Target: cytidine deaminase from Kocuria

Target sequence: MTTTNHTNGEAPWEPLMLAAREALEHSYSPYSRYRVGAAARTSDGRLVTGANIENASYGVTLCAECSLVSDLFRTGGGSLSEFVCVNGDGEVIMPCGRCRQLLNEHRAPNLQIMTPLGPRTMDEVLPQAFGAADVGGNALQNLRDQSQESSVQTRGHHE

Starting minibinder sequence: QTVTRVDEDGYSIYFYDKNGNLLAELDKSFDEMILEDGILYFYLNGEEVASYDWDEYTLTIDGKNFSITEKQWKKFAQYMHHQ

Predicted starting complex, target first:
Amino acid sequence: MTTTNHTNGEAPWEPLMLAAREALEHSYSPYSRYRVGAAARTSDGRLVTGANIENASYGVTLCAECSLVSDLFRTGGGSLSEFVCVNGDGEVIMPCGRCRQLLNEHRAPNLQIMTPLGPRTMDEVLPQAFGAADVGGNALQNLRDQSQESSVQTRGHHE
Amino acid sequence: QTVTRVDEDGYSIYFYDKNGNLLAELDKSFDEMILEDGILYFYLNGEEVASYDWDEYTLTIDGKNFSITEKQWKKFAQYMHHQ
Repeated sequence: MTTTNHTNGEAPWEPLMLAAREALEHSYSPYSRYRVGAAARTSDGRLVTGANIENASYGVTLCAECSLVSDLFRTGGGSLSEFVCVNGDGEVIMPCGRCRQLLNEHRAPNLQIMTPLGPRTMDEVLPQAFGAADVGGNALQNLRDQSQESSVQTRGHHE
Repeated sequence: QTVTRVDEDGYSIYFYDKNGNLLAELDKSFDEMILEDGILYFYLNGEEVASYDWDEYTLTIDGKNFSITEKQWKKFAQYMHHQ
């Protein structure tokens, strides 16, 4: 053995990867045969999963993230702390843009999303996610407070 | 003609040959799929806009037939799920 203690960034993710790959068996994708399986850990330690469900009416197709969020609430609600989705070959893929917003709605503060390049925060994959801060309009003030102790007059988000 | 590269933007999926020539374009707004006898049909407002023969690996768009590799089909399938 030339290298024995080397771990890559996937070591804490292995249970989720296995769950996402198992979820592929629940895909309904007879049209494209493109399966997606997804798995996430909740902030309280549960494991939730989902798979894509195609529809002949294409706009009604449900991504794996949709059924995963349904599983989240069916099993007790809460928020997501880690997420991964895989294709039919078991390879990590990116969630689509709509599903990134869906995941953002249910995020724990430290939500990590596995990507082909390793884990990323929700902010890294969806920098302008719609959320509570967007409706309150105070994100700029928080950045100013963080960088300079002095009070900054808030210009607001008005027209 | 053979598709060797598949790309997308926010509106369409594009199919290219090995020389970079655009062979075909499929609007992502298609709204219905029908699978019959191993052929997947794509419709927009009741009009067939594309089909794919699972047995022959042949993509048909606007009456033109293209061979497509399994690898490039998987990229197309991935891109059709990008909304």

All structures and binding effects here are computed predictions, and experiments might show something different.

## Design 1

F30T+E32D was predicted to strongly destabilize the complex relative to the starting design. Binder F30 had rested against target Y58, while binder E32 only grazed target A56 and Y58. The mutant could not be placed reliably on the target. Losing the aromatic ring was a plausible cause, though the two mutations were not separated.

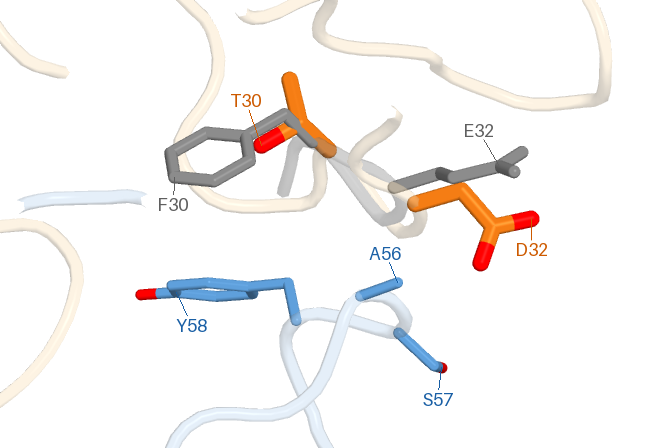
F30T+E32D near target A56, S57 and Y58, with old side chains in gray, new ones in orange and target residues in blue. Throughout, dashed lines are the polar contacts of just the one model drawn; the description keeps to bonds found in a majority of the models.

## Design 2

With D31N+A77V, the prediction was a less stable complex than the start. Binder D31 had formed a backbone hydrogen bond with target Y58, and A77, in the binder's helix, had sat against target Y34. No dependable pose emerged. Asparagine can make the same backbone bond, so the lost charge or the bulkier valine may have mattered more.

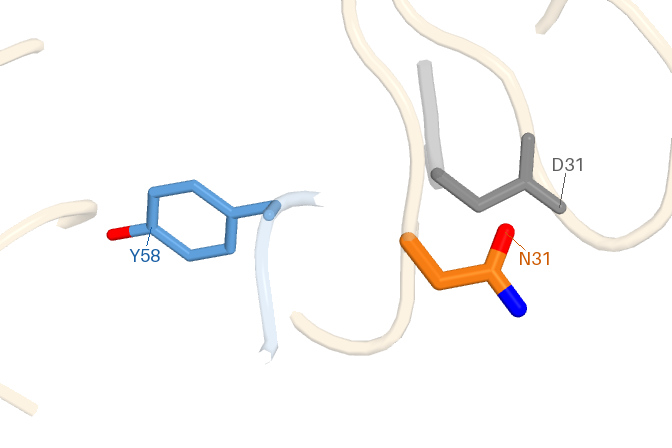
D31N beside target Y58.

## Design 3

W54N+M80F destabilized the predicted complex by a wide margin. In the starting design, binder loop residue W54 covered target S32 and R33, and binder helix residue M80 lay against target S32 and Y58. The new arrangement was uncertain, but shrinking one side chain and stiffening the other could have spoiled the fit around target S32.

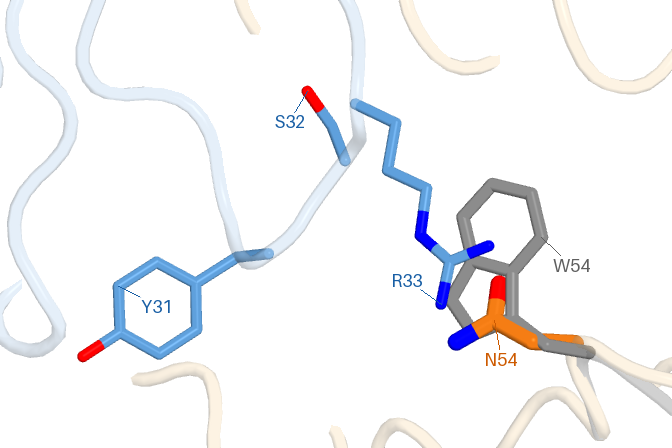
W54N laid onto the earlier design's pose, with target Y31, S32 and R33.

## Design 4

W54F+M80I was predicted to destabilize the complex. Binder F54 still met target R33 but no longer reached S32. Binder I80 kept the backbone hydrogen bond to target Y58 but lost methionine's packing, and binder H81 lost its own backbone bond to that tyrosine. The smaller ring and shorter chain apparently covered this surface less well, despite being hydrophobic.

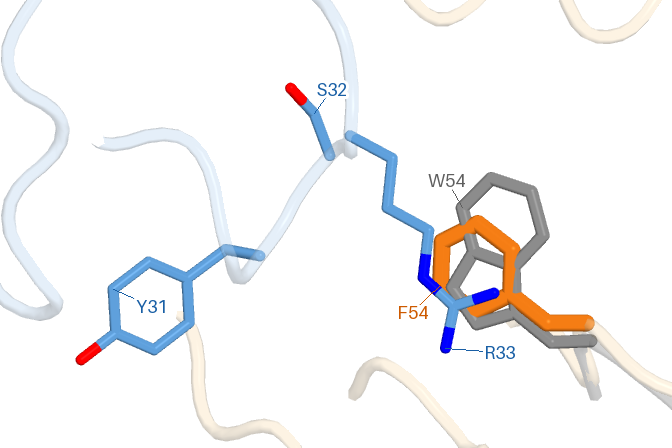
W54F with target Y31, S32 and R33, the old binder laid onto the new pose.

## Design 5

For F30L+A77L, a large destabilization was predicted. Binder F30 and A77 had contacted target Y58 and Y34, respectively, and the leucines' contacts could not be established. Leucine may have been a poor substitute for a flat ring at the first site, or too bulky at the second.

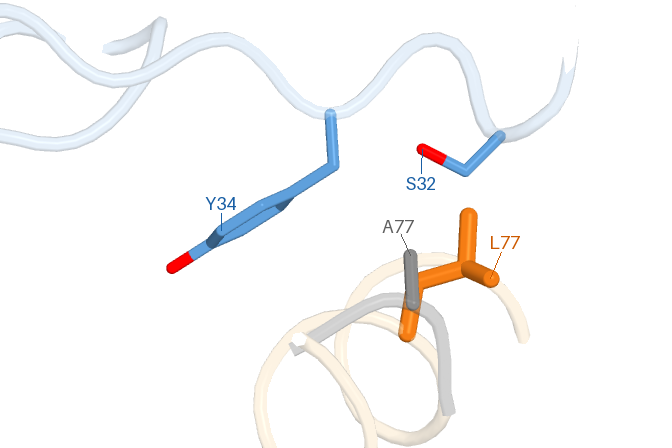
A77L near target S32 and Y34.

## Design 6

W73R+Q83A lowered the predicted stability of the complex. Binder W73 had donated a hydrogen bond to the backbone of target S32, while the binder's terminal Q83 only brushed target Y58 and R98. Arginine can donate such a bond too, but its flexibility and charge may have suited the site less. No trustworthy pose was available to check this.

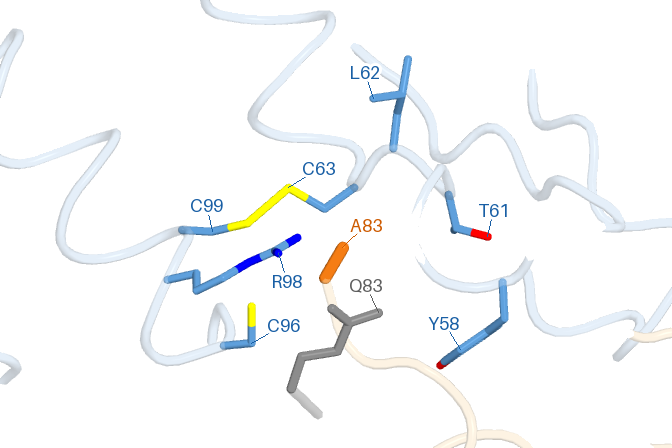
Q83A laid onto the earlier design's pose, among target residues including Y58, C96 and R98.

## Design 7

E32D+M80E was expected to destabilize the complex severely. Binder E32 had made only glancing contact, whereas binder M80 had packed against target S32 and Y58. The mutant's position was unresolved. Burying a charge in place of methionine is generally costly and could account for the result.

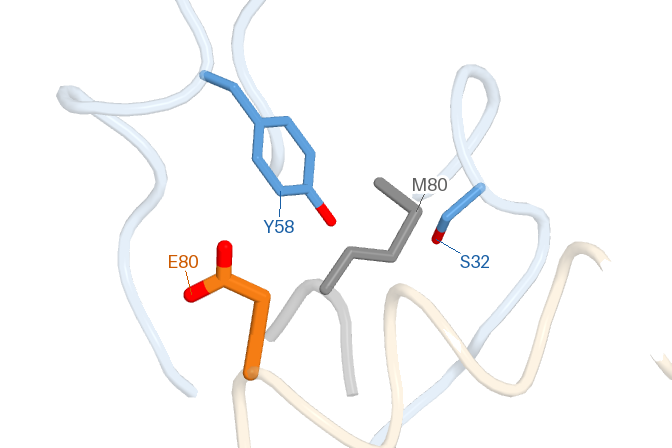
M80E beside target S32 and Y58.

## Design 8

Combining F30W+M80L gave a far less stable modelled complex. Both original binder residues had leaned on target Y58, and no convincing pose was found for their replacements. Since both positions stayed hydrophobic, shape probably mattered around this tyrosine as well.

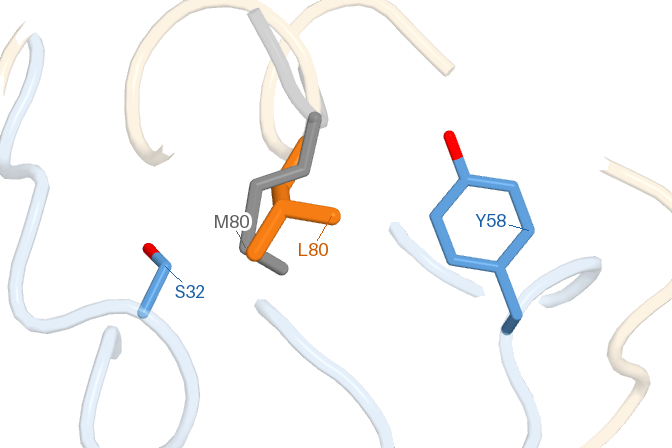
M80L beside target S32 and Y58.

## Design 9

M80E+Q83E was predicted to destabilize the complex greatly. It added negative charge where binder M80 had packed against target S32 and Y58, and at the lightly engaged binder Q83. The new contacts were unknown, but the outcome again fitted a need for nonpolar packing at binder position 80.

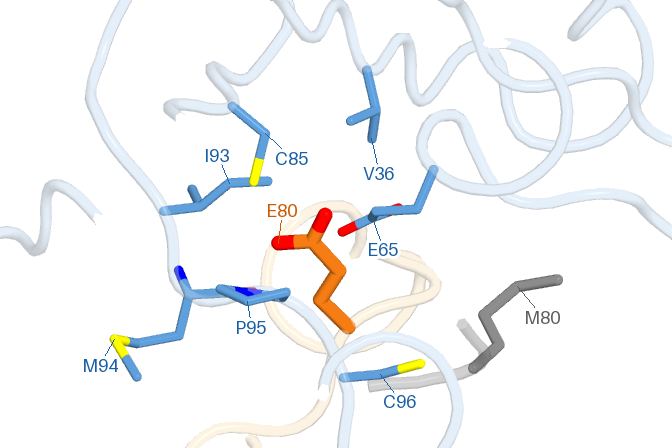
M80E laid onto the earlier design's pose, with target residues including V36, E65, I93 and C96.

## Design 10

M33H+K74R brought a steep fall in predicted stability. Binder M33 had touched target Y31 and Y58 while pairing its backbone with target A56, and binder K74 had formed a salt bridge with target D89. The mutant had no well-defined placement. Arginine retains the positive charge, making the polar, rigid histidine the likelier, though unproven, cause.

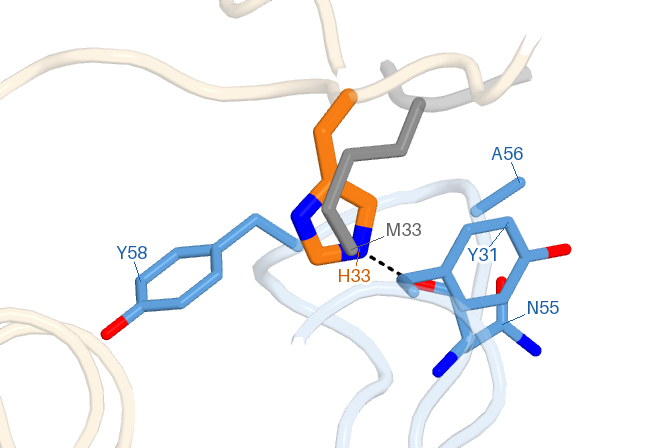
M33H among target Y31, N55, A56 and Y58.

## Design 11

W54Q+M80L was computed to be heavily destabilizing. Binder W54 and M80 had both contacted target S32, and also reached target R33 and Y58, respectively. Losing the ring, methionine's reach or both may have loosened this patch, although the pose was too uncertain to tell.

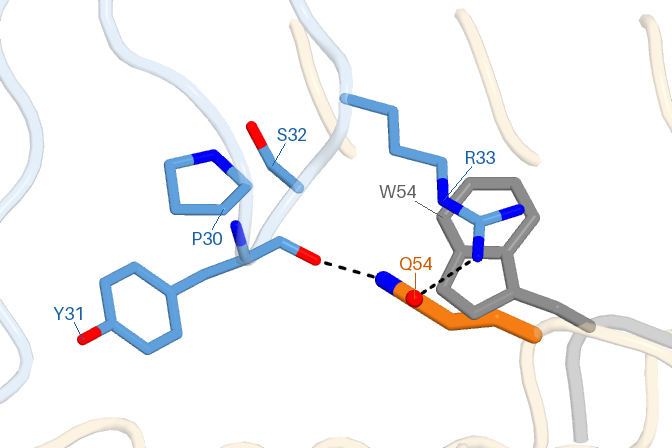
W54Q near target P30, Y31, S32 and R33.

## Design 12

L40M+Q83R was predicted to destabilize the complex. Binder M40 kept leucine's contact with target Y31 and added S32, binder R83 settled against target Y58, and the pose shifted. These added contacts did not explain the decline. The starting sequence remained the best design so far.

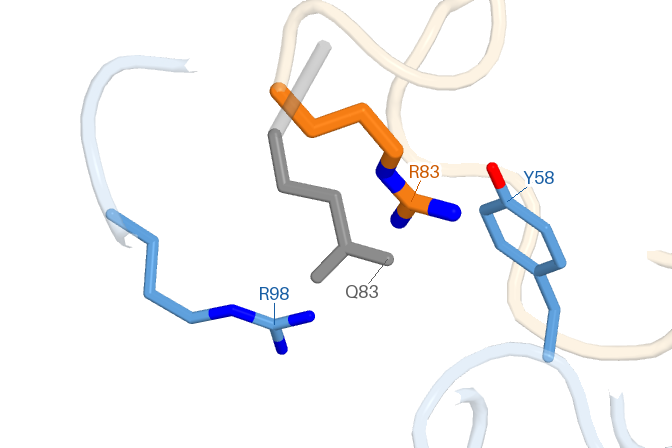
Q83R with target Y58 and R98.

## Design 13

W54H+H81N was predicted to stabilize the complex, and both mutations were carried forward. Binder H54 preserved tryptophan's packing against target S32 and R33 and added a hydrogen bond to the backbone of target Y31. Binder N81 gave up histidine's contacts with target Y34 and Y58, but hydrogen-bonded to target S32 and N52 as well as E54.

As the pose shifted, binder W73 and K74 gained packing against target S32 and Y34, respectively, and binder M33 lost contact with target Y58. Compact hydrogen-bonding side chains seemed to suit these polar groups, though neither mutation could be credited alone.

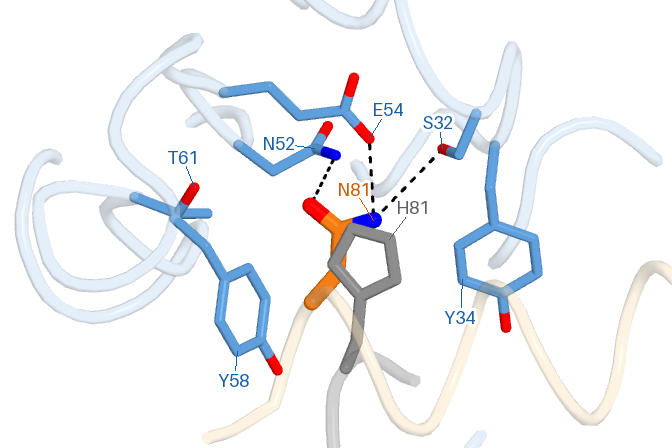
H81N among target residues including S32, Y34, N52 and E54.

## Design 14

Adding K28A+L44K to design 13 further stabilized the predicted complex, making this the best design so far. Neither binder residue had contacted the target consistently. Afterwards, binder loop residue A28 lay against target Y58, and binder Q78 gained a hydrogen bond to target Y34. A small, uncharged side chain may have let the loop approach the tyrosine. Binder K44 made no lasting contact, but an indirect effect remained possible.

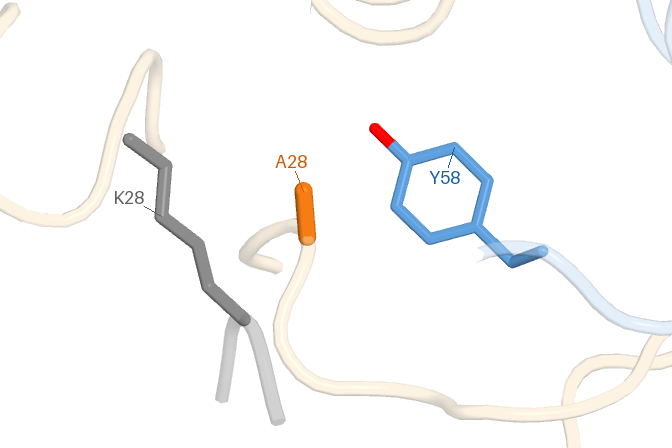
K28A beside target Y58.

## Design 15

E32M+T58V, made on design 14, raised the predicted stability of the complex, and both mutations were kept. Where binder E32 had only skimmed the surface, M32 packed against target A56 and S57. Binder position 58 had no persistent target contact before or after.

The hydrogen bonds from binder Q78 to target Y34 and from the binder M80 backbone to target Y58 disappeared, as did packing between binder H82 and target C96. Methionine's nonpolar reach, which the earlier aspartate lacked, may have outweighed these losses, although T58V could also have contributed.

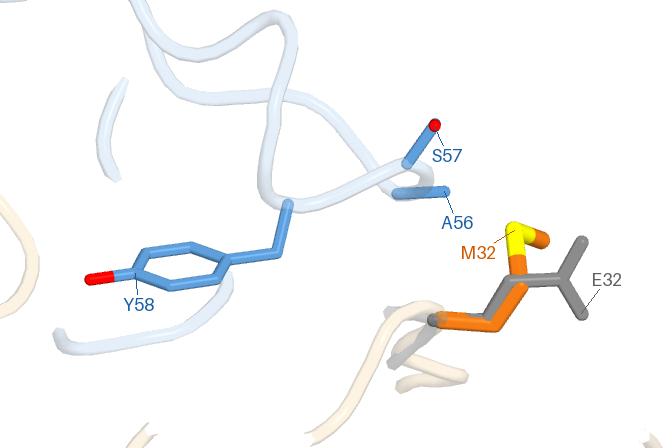
E32M with target A56, S57 and Y58.

## Design 16

E47V+K64E was predicted to destabilize the complex sharply compared with design 15. Neither binder strand position engaged the target steadily, before or after. Binder M80 regained its backbone hydrogen bond to target Y58, while binder M33 lost its packing there. These changes did not readily explain so large a drop; altered charge or strand packing within the binder might have contributed.

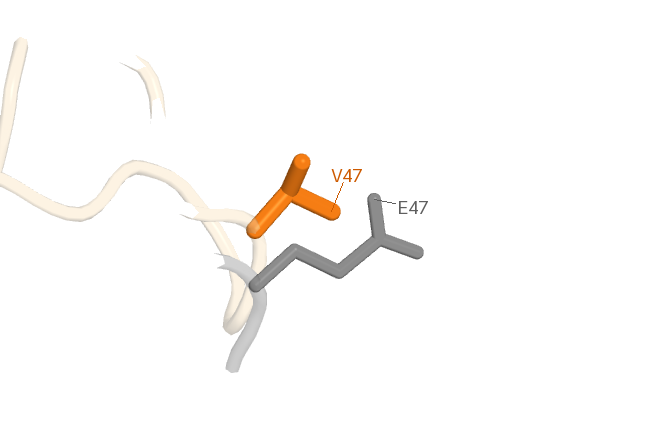
E47V, with no target residue close enough to be drawn.

## What the predictions favored

Design 15 was the best overall, with a complex predicted to be much more stable than the start. It carried K28A+E32M+L44K+W54H+T58V+H81N.

Final sequence: QTVTRVDEDGYSIYFYDKNGNLLAELDASFDMMILEDGILYFYKNGEEVASYDHDEYVLTIDGKNFSITEKQWKKFAQYMNHQ

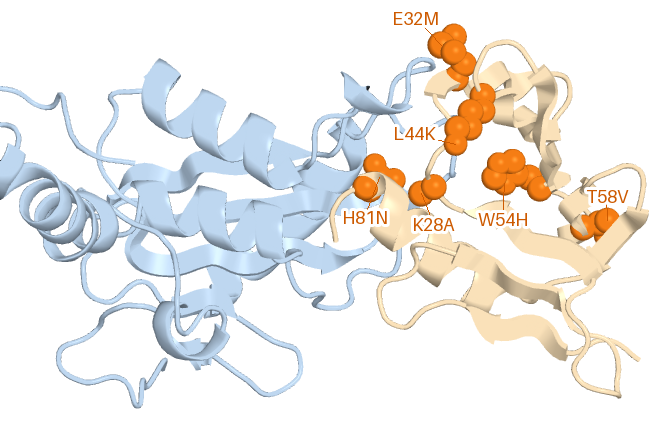
The whole final complex, with the target in pale blue, the binder in pale orange and side chains that differ from the start as orange spheres.

The predictions favored a binder strand that paired its backbone with target Y58 and A56, through binder D31 and M33, surrounded by nonpolar side chains. In the confidently modelled final interface, binder F30, M33 and M80 met target Y58, binder M33, L35 and L40 met target Y31, and binder M32 covered target A56 and S57.

Elsewhere they favored well-placed hydrogen bonds: from binder H54 and W73 to the backbone of target Y31 and S32, from binder N81 to target S32, N52 and E54, and from the binder's H82 backbone and Q83 to target C96 and E65. Binder Q78 and the small A77 lay against target Y34, and the positive binder K74 paired with target D89.

The predictions argued against replacing binder F30 or M80, even with other hydrophobic residues, and against enlarging binder A77. They also disfavored E47V+K64E, away from the interface. Because all mutations came in pairs, the preferences at single positions remained inferences.